The target was a DNA-binding protein.

Target sequence: MTASEDGIERRLAAVADGTADRDAVDRWAGELLRDDAREWDEVSVWALDLLHGIDLRPGPGEPYLHDAEQVRGWLAEYRHRRAQGGGETGQRGSGGGAGRSRRT

Starting minibinder: VARRRKLTEEEREILRELVEFGEKSLAWLREADPEISEEEARYYWSKVKRFLERERAELGGGYVEGLDIDRLEREFERIIEERRRRQ

Structure prediction before any mutation:
Amino acid sequence: MTASEDGIERRLAAVADGTADRDAVDRWAGELLRDDAREWDEVSVWALDLLHGIDLRPGPGEPYLHDAEQVRGWLAEYRHRRAQGGGETGQRGSGGGAGRSRRT
Amino acid sequence: VARRRKLTEEEREILRELVEFGEKSLAWLREADPEISEEEARYYWSKVKRFLERERAELGGGYVEGLDIDRLEREFERIIEERRRRQ
């Protein structure tokens, strides 16, 4: 696993644990996605895209749009995709509505 | 584009929540006129749009009746035009 792949994992874990500064994580992910000199694999792009916007709230004074349990689900999926060799997880609806409905 | 399909009741509730989120975000951007710059407003909207597109794809992709992201983006651009005219 590369240093960038480890950096993504650490930030997913820190957001899930409530120890991350979500504004900083959003900015970090956004800067990486804009960095034209970088080559990103599919799993990295997917995870950075989730982290870019991690600071969103449904409205002023409301909790974050993405709660800690949702982020833990993303972390588990990230680890799973990395164990599969980067980006080949099979997309045939394995994500089921149950996983989605828990994330709203 | 895939053919339209009927959505389950659960899927329709998810869509209503997504539309409400998009509408709340636009309402906030309209109210935040003196507080944030145009560039900050576009940055915020780009994150909202990306979220809505991702959620639409998880409902099966393509056109999903009731979540018209293009309409919401047209409303965002009208907000930007209104802000510019007040300058």
């Amino acid at each position: 696993m590369t240093a960038s792949e480890d950096g993504i994992e650490r930030r997913l874990a820190a957001v899930a644990d409530g120890t991350a500064d979500r504004d900083a994580v959003d900015r970090w992910a956004g800067e990486l996605l804009r960095d034209d000199a970088r080559e990103w694999d599919e799993v990295s792009v997917w995870a950075l895209d989730l982290l870019h916007g991690i600071d969103l709230r449904p409205g002023p004074g409301e909790p974050y749009l993405h709660d800690a349990e949702q982020v833990r689900g993303w972390l588990a999926e990230y680890r799973h995709r990395r164990a599969q060799g980067g980006g080949e997880t099979g997309q045939r609806g394995s994500g089921g509505g149950a996983g989605r409905s828990r994330r709203t | 584009v895939a053919r339209r399909r009927k959505l389950t009741e659960e899927e329709r509730e998810i869509l209503r929540e997504l539309v409400e989120f998009g509408e709340k975000s636009l309402a906030w951007l309209r109210e935040a006129d003196p507080e944030i710059s145009e560039e900050e407003a576009r940055y915020y909207w780009s994150k909202v749009k990306r979220f809505l597109e991702r959620e639409r794809a998880e409902l099966g992709g393509g056109y999903v009746e009731g979540l018209d992201i293009d309409r919401l983006e047209r409303e965002f651009e009208r907000i930007i035009e209104e802000r510019r005219r007040r300058q």

Every structure and every shift in binding described here came from prediction, not experiment.

The first mutant combined F21M in the binder's first helix with R54L in its second, and underperformed the starting design in silico. Phe21 had rested against the target's Pro58 and Leu65, while Arg54 had formed a salt bridge with target Asp49. The mutant could not be placed reliably, so the starting design remained the incumbent.

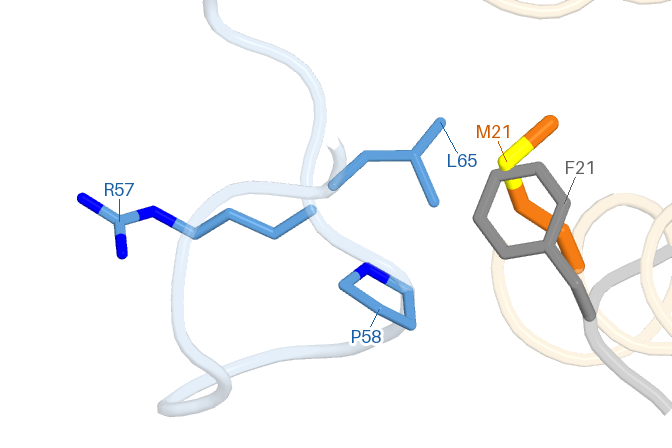
F21M near target Arg57, Pro58 and Leu65, with the old side chain gray, the new one orange and target residues blue. The close-ups each come from a single predicted structure, whose polar contacts are dashed; the text follows the consensus of the predictions, so the two can differ.

K47P with F51Y, both in helix 2, was predicted to be damaging. Lys47 had paired with the target's Asp26 and Asp55 while lying against His52 and Leu56; Phe51 had met target Leu65 and His66. No dependable complex emerged, plausibly because proline removes the charge and disrupts helices.

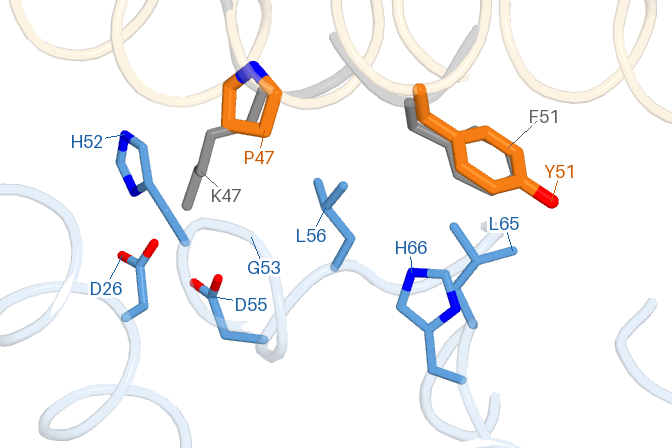
K47P and F51Y overlaid on the incumbent's pose, near target Asp26, Asp55, Leu65 and His66.

F21Y and E58W together scored about level with the incumbent and were not kept. In a shifted pose, Tyr21 retained the old ring's contacts and hydrogen-bonded to the backbone of target Arg57. Trp58, in helix 2, only grazed target Arg100, formerly Glu58's salt-bridge partner. Gains and losses may have cancelled.

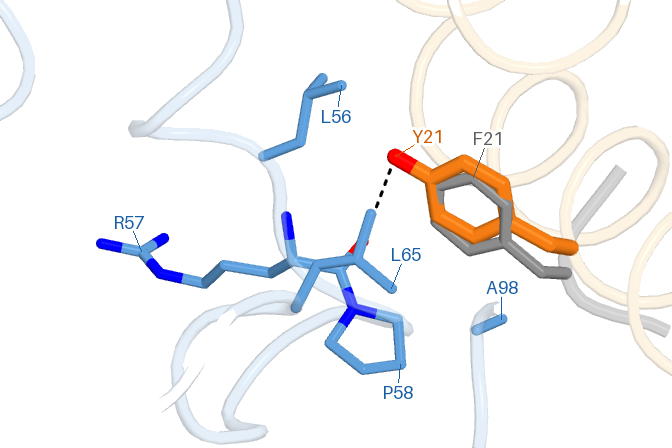
F21Y beside the target's Arg57, Pro58 and Leu65.

Pairing Y43P with R54V brought a predicted loss. Tyr43, in helix 2, had hydrogen-bonded to the target's Asp26 and leaned on its Arg27 and His52. The new arrangement was uncertain, but proline cannot donate that bond, nor can valine replace an arginine's salt bridge.

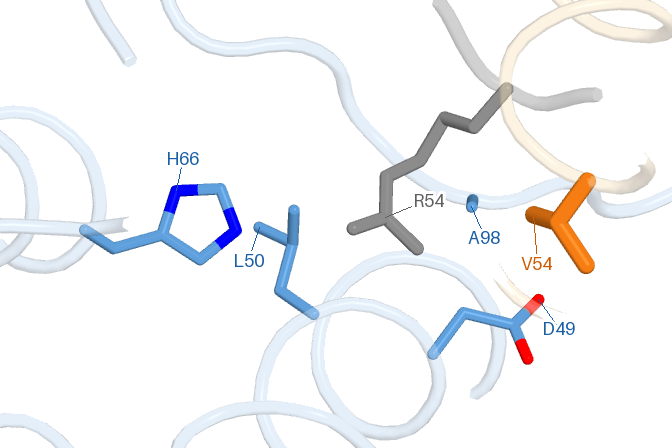
R54V with target Asp49, Leu50 and His66.

The mutant carrying K24Q and R54M was inferior by the score. Lys24, in helix 1, had only brushed the target's Pro58 and Glu62. Losing Arg54's attraction to target Asp49 therefore seemed the likelier cause, although there was no trustworthy structure to check.

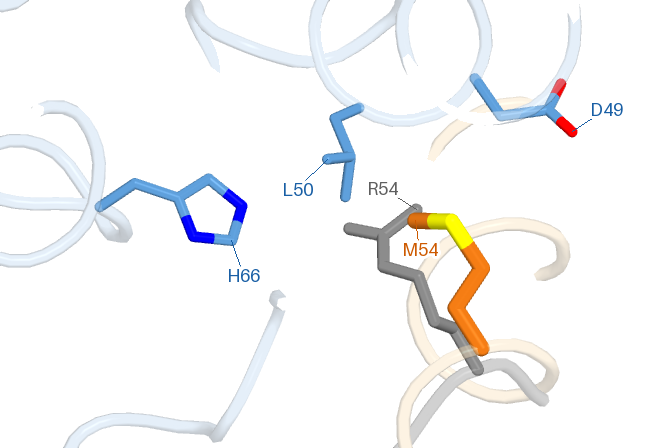
R54M near target Asp49, Leu50 and His66.

W28Y plus K47H was computed to be unfavorable, with no settled binding mode. Trp28, in helix 1, had covered the target's Pro60, and tyrosine offers a smaller ring. Histidine, shorter than lysine and mostly neutral, probably suited the target's paired aspartates less well.

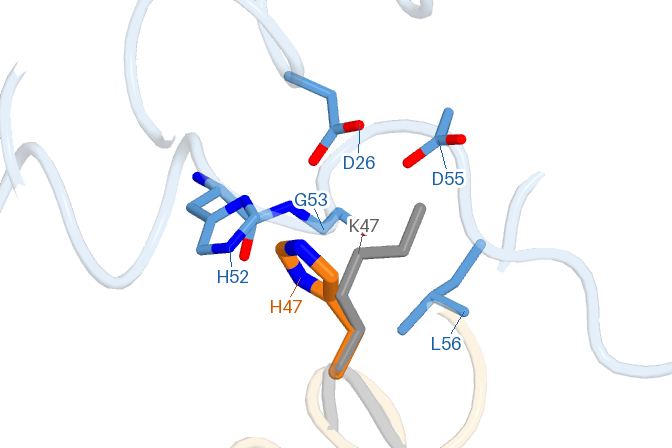
K47H superimposed on the incumbent's pose, beside target Asp26, His52 and Asp55.

A large predicted loss followed K47N with R54V. Together these edits removed the binder charges that had engaged the target's Asp26, Asp55 and Asp49, which may explain why the mutant found no convincing position.

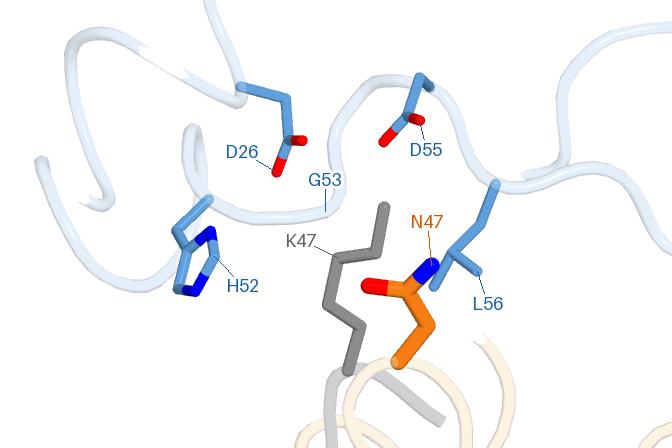
K47N laid onto the incumbent's pose, with target Asp26, Asp55 and Leu56.

Combining E17D and K47Y was predicted to be severely damaging. Glu17, in helix 1, had scarcely reached target Thr104, whereas Lys47 had been central to the interface. The new contacts were unresolved, but a bulky neutral ring seemed ill suited to a site between carboxylates.

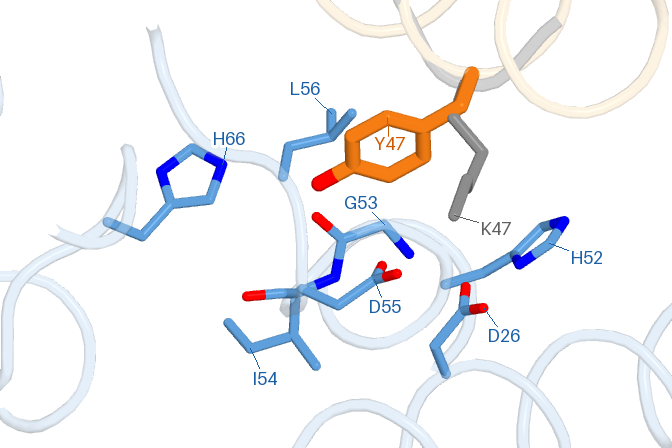
K47Y overlaid on the incumbent's pose, among target Asp26, His52, Asp55 and Leu56.

K24Q, this time with R54W, was far inferior by the score and yielded no reliable complex. The earlier K24Q mutant, with methionine at binder position 54, had suffered less. Both lacked the charge facing target Asp49, so tryptophan's bulk may have added a further cost.

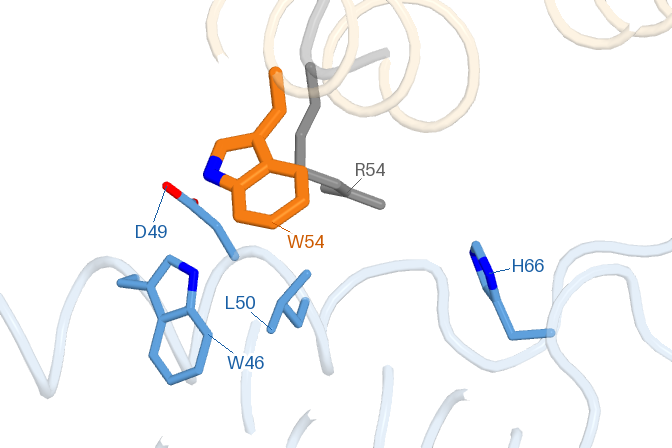
R54W alongside target Trp46, Asp49, Leu50 and His66.

Y43F and E55D underperformed in silico, leaving the binder's placement in doubt. Glu55, in helix 2, had made no lasting target contact. Suspicion thus fell on losing the Tyr43 hydroxyl that had bonded to target Asp26, though aspartate could also have weakened the helix.

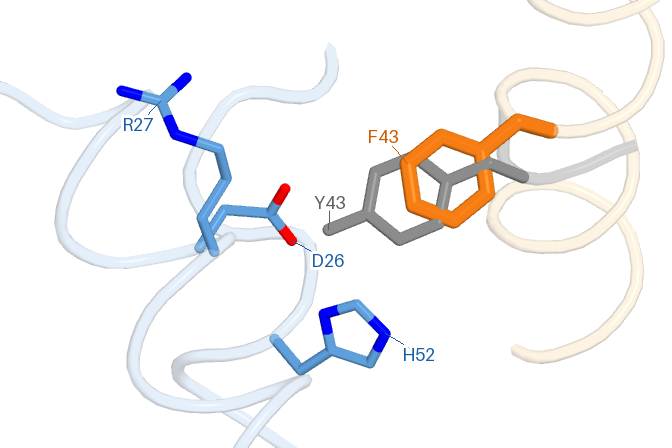
Y43F near the target's Asp26, Arg27 and His52.

F51I with R54D was computed to be strongly unfavorable. The geometry was unclear, but isoleucine removed the flat ring that had met target Leu65 and His66, and aspartate presumably turned attraction to target Asp49 into repulsion.

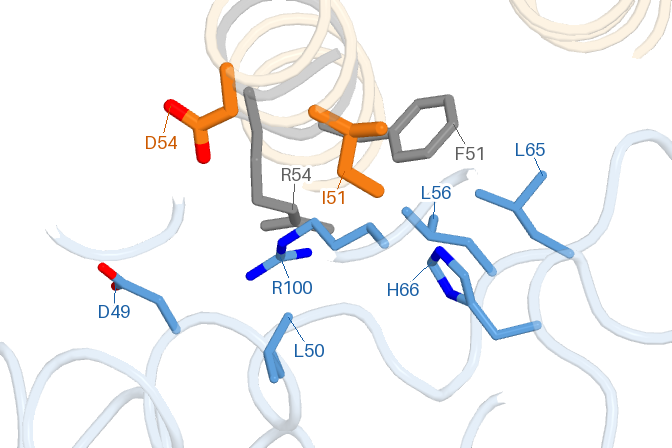
F51I and R54D with target Asp49, Leu50, Leu65 and His66.

R50N and L59E, both in helix 2, were predicted to be tolerated, roughly matching the incumbent without replacing it. Arg50's salt bridge to target Asp49 became a hydrogen bond from Asn50, perhaps enough while the binder still had Arg54. Neither residue at binder position 59 engaged the target consistently.

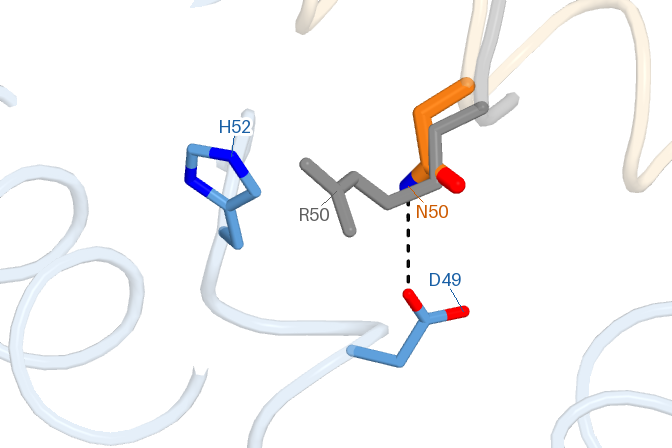
R50N beside target Asp49 and His52.

W28K together with Y44F gave a predicted loss and no credible placement. Tyr44, in helix 2, had lain against target Leu56, a contact phenylalanine should be able to keep. The likelier culprit was replacing Trp28's broad ring over target Pro60 with a flexible, charged chain.

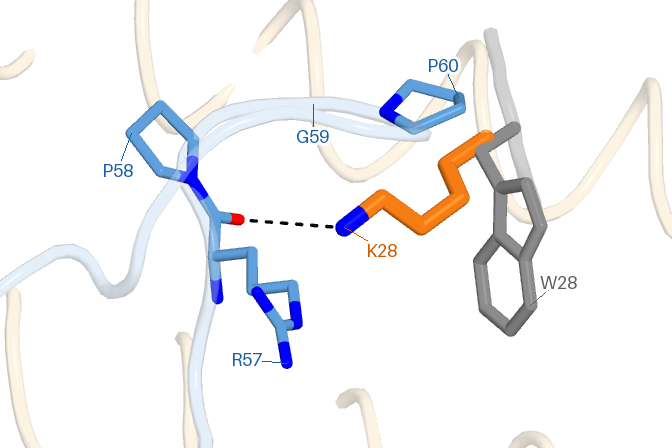
W28K by the target loop from Arg57 to Pro60.

The K47R and R50D mutant was inferior by the score. Arg47 preserved the salt bridges to target Asp26 and Asp55 but no longer lay against His52, and Asp50 lost touch with the like-charged target Asp49. The binder's Tyr43 also let go of target Asp26 and His52, and its Tyr44 of Leu56. New contacts along the target loop apparently did not compensate.

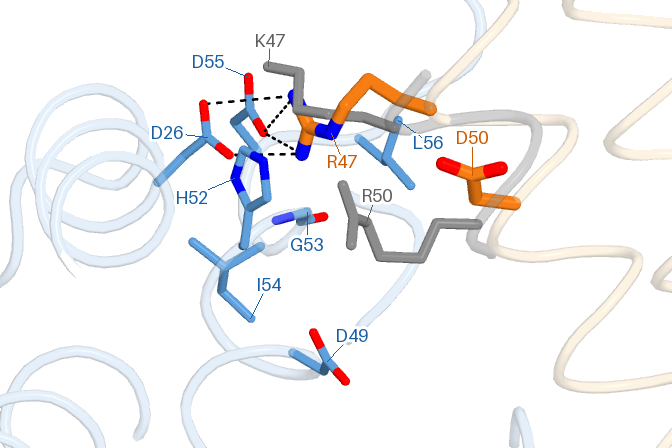
K47R and R50D among target Asp26, Asp49, His52 and Asp55.

I14D with K47Y underperformed badly in silico. Ile14, in helix 1, had no regular target partner, though aspartate there might disturb the binder's fold. As in the other Tyr47 mutant, the complex was poorly defined, again suggesting that the lysine mattered.

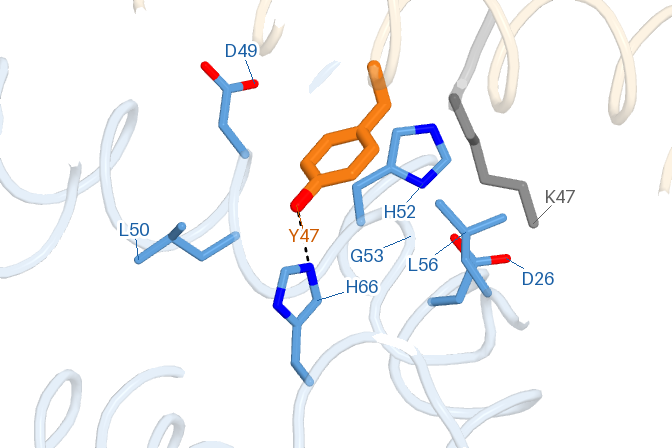
K47Y near target Asp26, Asp49, His52 and Leu56.

For K24I plus F51G, the predicted loss was large. Lys24 had been peripheral, but glycine erased the side chain that had met target Leu65 and His66, and it tends to loosen helices. Either effect could account for the lack of a clear binding mode.

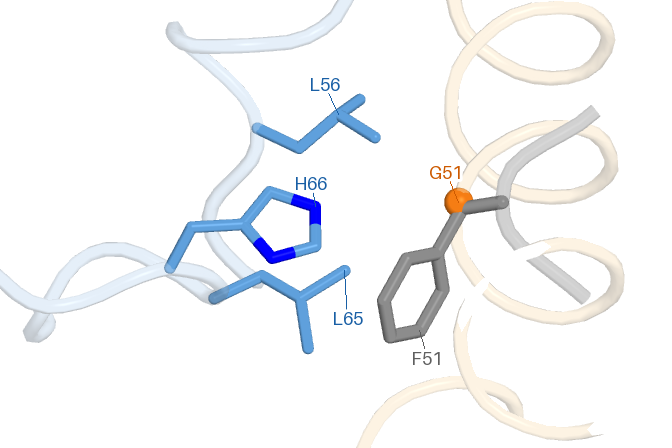
F51G with target Leu56, Leu65 and His66.

Y44F with F51Y was predicted to be advantageous, and this mutant became the incumbent. Phe44 still rested on target Leu56, and Tyr51 on target Leu65 and His66, while the binder's Arg54 gained a hydrogen bond to the backbone of target Asp49. Phenylalanine may suit the nonpolar leucine, and tyrosine the more polar histidine, but neither edit was tested alone. Both had appeared in losing mutants, which suggested that their partners, W28K and K47P, had done the harm.

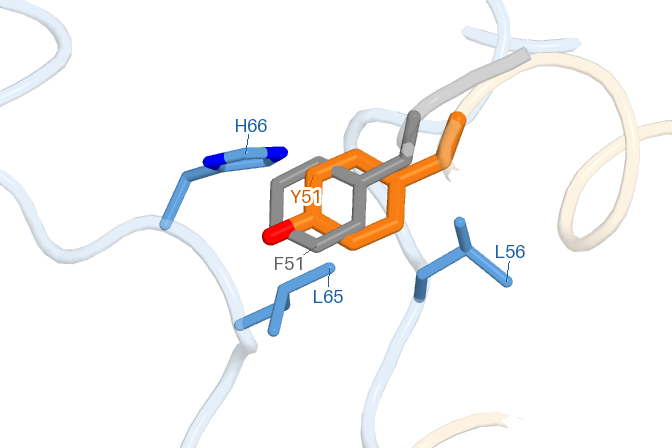
F51Y beside target Leu56, Leu65 and His66.

On that background, G22A in helix 1 and R56K in helix 2 were far superior by the score, and both were carried forward. Neither position held a steady target contact before or after. Elsewhere, the binder's Phe21 reached target Arg57, and its Lys24 and Trp28 settled against target Pro58, while its Lys47 left target Gly53. Alanine favors helices more than glycine does and may have steadied helix 1, but the contacts did not establish the cause or separate the edits.

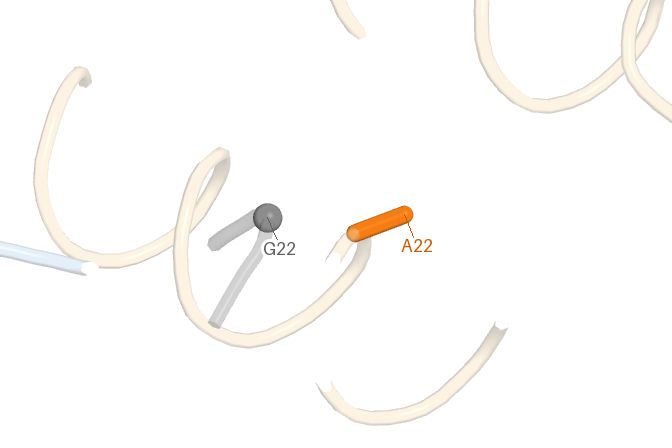
G22A, with no target residue near enough to be drawn.

K47N with E55M was computed to be highly unfavorable against the new incumbent and was dropped. Asn47 hydrogen-bonded to target Asp26 and stayed against Leu56, but the salt bridges to Asp26 and Asp55 vanished, as did the His52 contact. Met55, like the binder's glutamate before it, found no lasting partner, so the missing lysine was the probable cause.

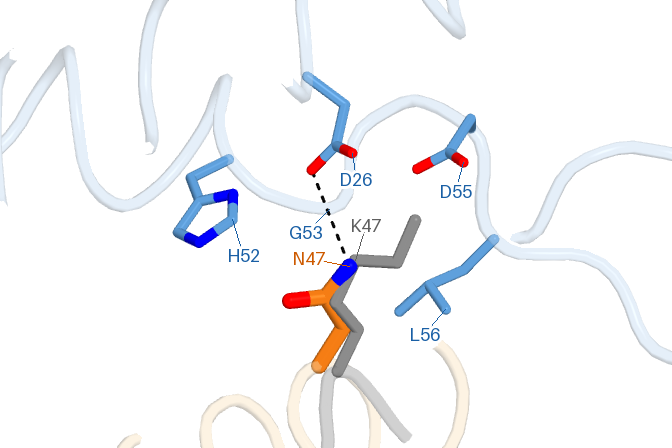
K47N among target Asp26, His52, Asp55 and Leu56.

The best design overall carried G22A, Y44F, F51Y and R56K. It greatly outperformed the starting design in silico, and its interface was modelled with confidence.

Final sequence: VARRRKLTEEEREILRELVEFAEKSLAWLREADPEISEEEARYFWSKVKRYLEREKAELGGGYVEGLDIDRLEREFERIIEERRRRQ

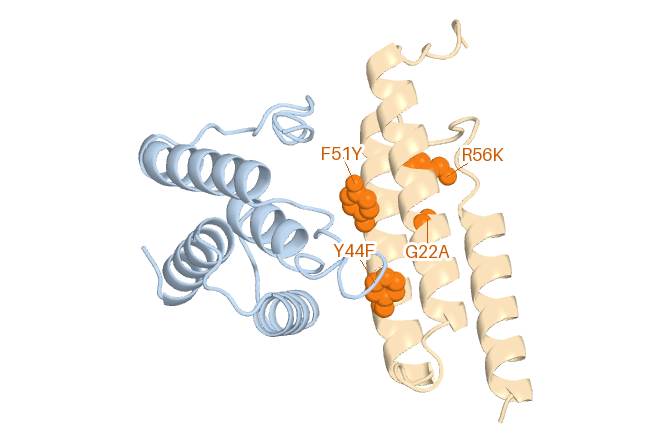
The whole final complex, with the target pale blue, the binder pale orange and side chains that differ from the start as orange spheres.

For this target, the predictions favored a binder whose second helix met a set of aspartates with positive charge. Lys47 served the target's Asp26 and Asp55, and Arg54 its Asp49. Every mutant that replaced either lost ground, even one with arginine at 47, although each also carried another edit. Binder position 50 seemed more forgiving, accepting a neutral hydrogen-bond donor.

Around those charges, the predictions favored aromatic binder residues: Tyr43 with its hydroxyl on target Asp26, Phe44 on target Leu56, and Tyr51 on target Leu65 and His66. In helix 1, Phe21 and Trp28 covered the target's Arg57 to Pro60 loop and Lys24 paired with target Glu62, possibly helped by a helix-friendly Ala22. They argued against acidic side chains facing target Asp49, proline or glycine at the contact positions of helix 2, and trading the interface rings for smaller or more flexible side chains.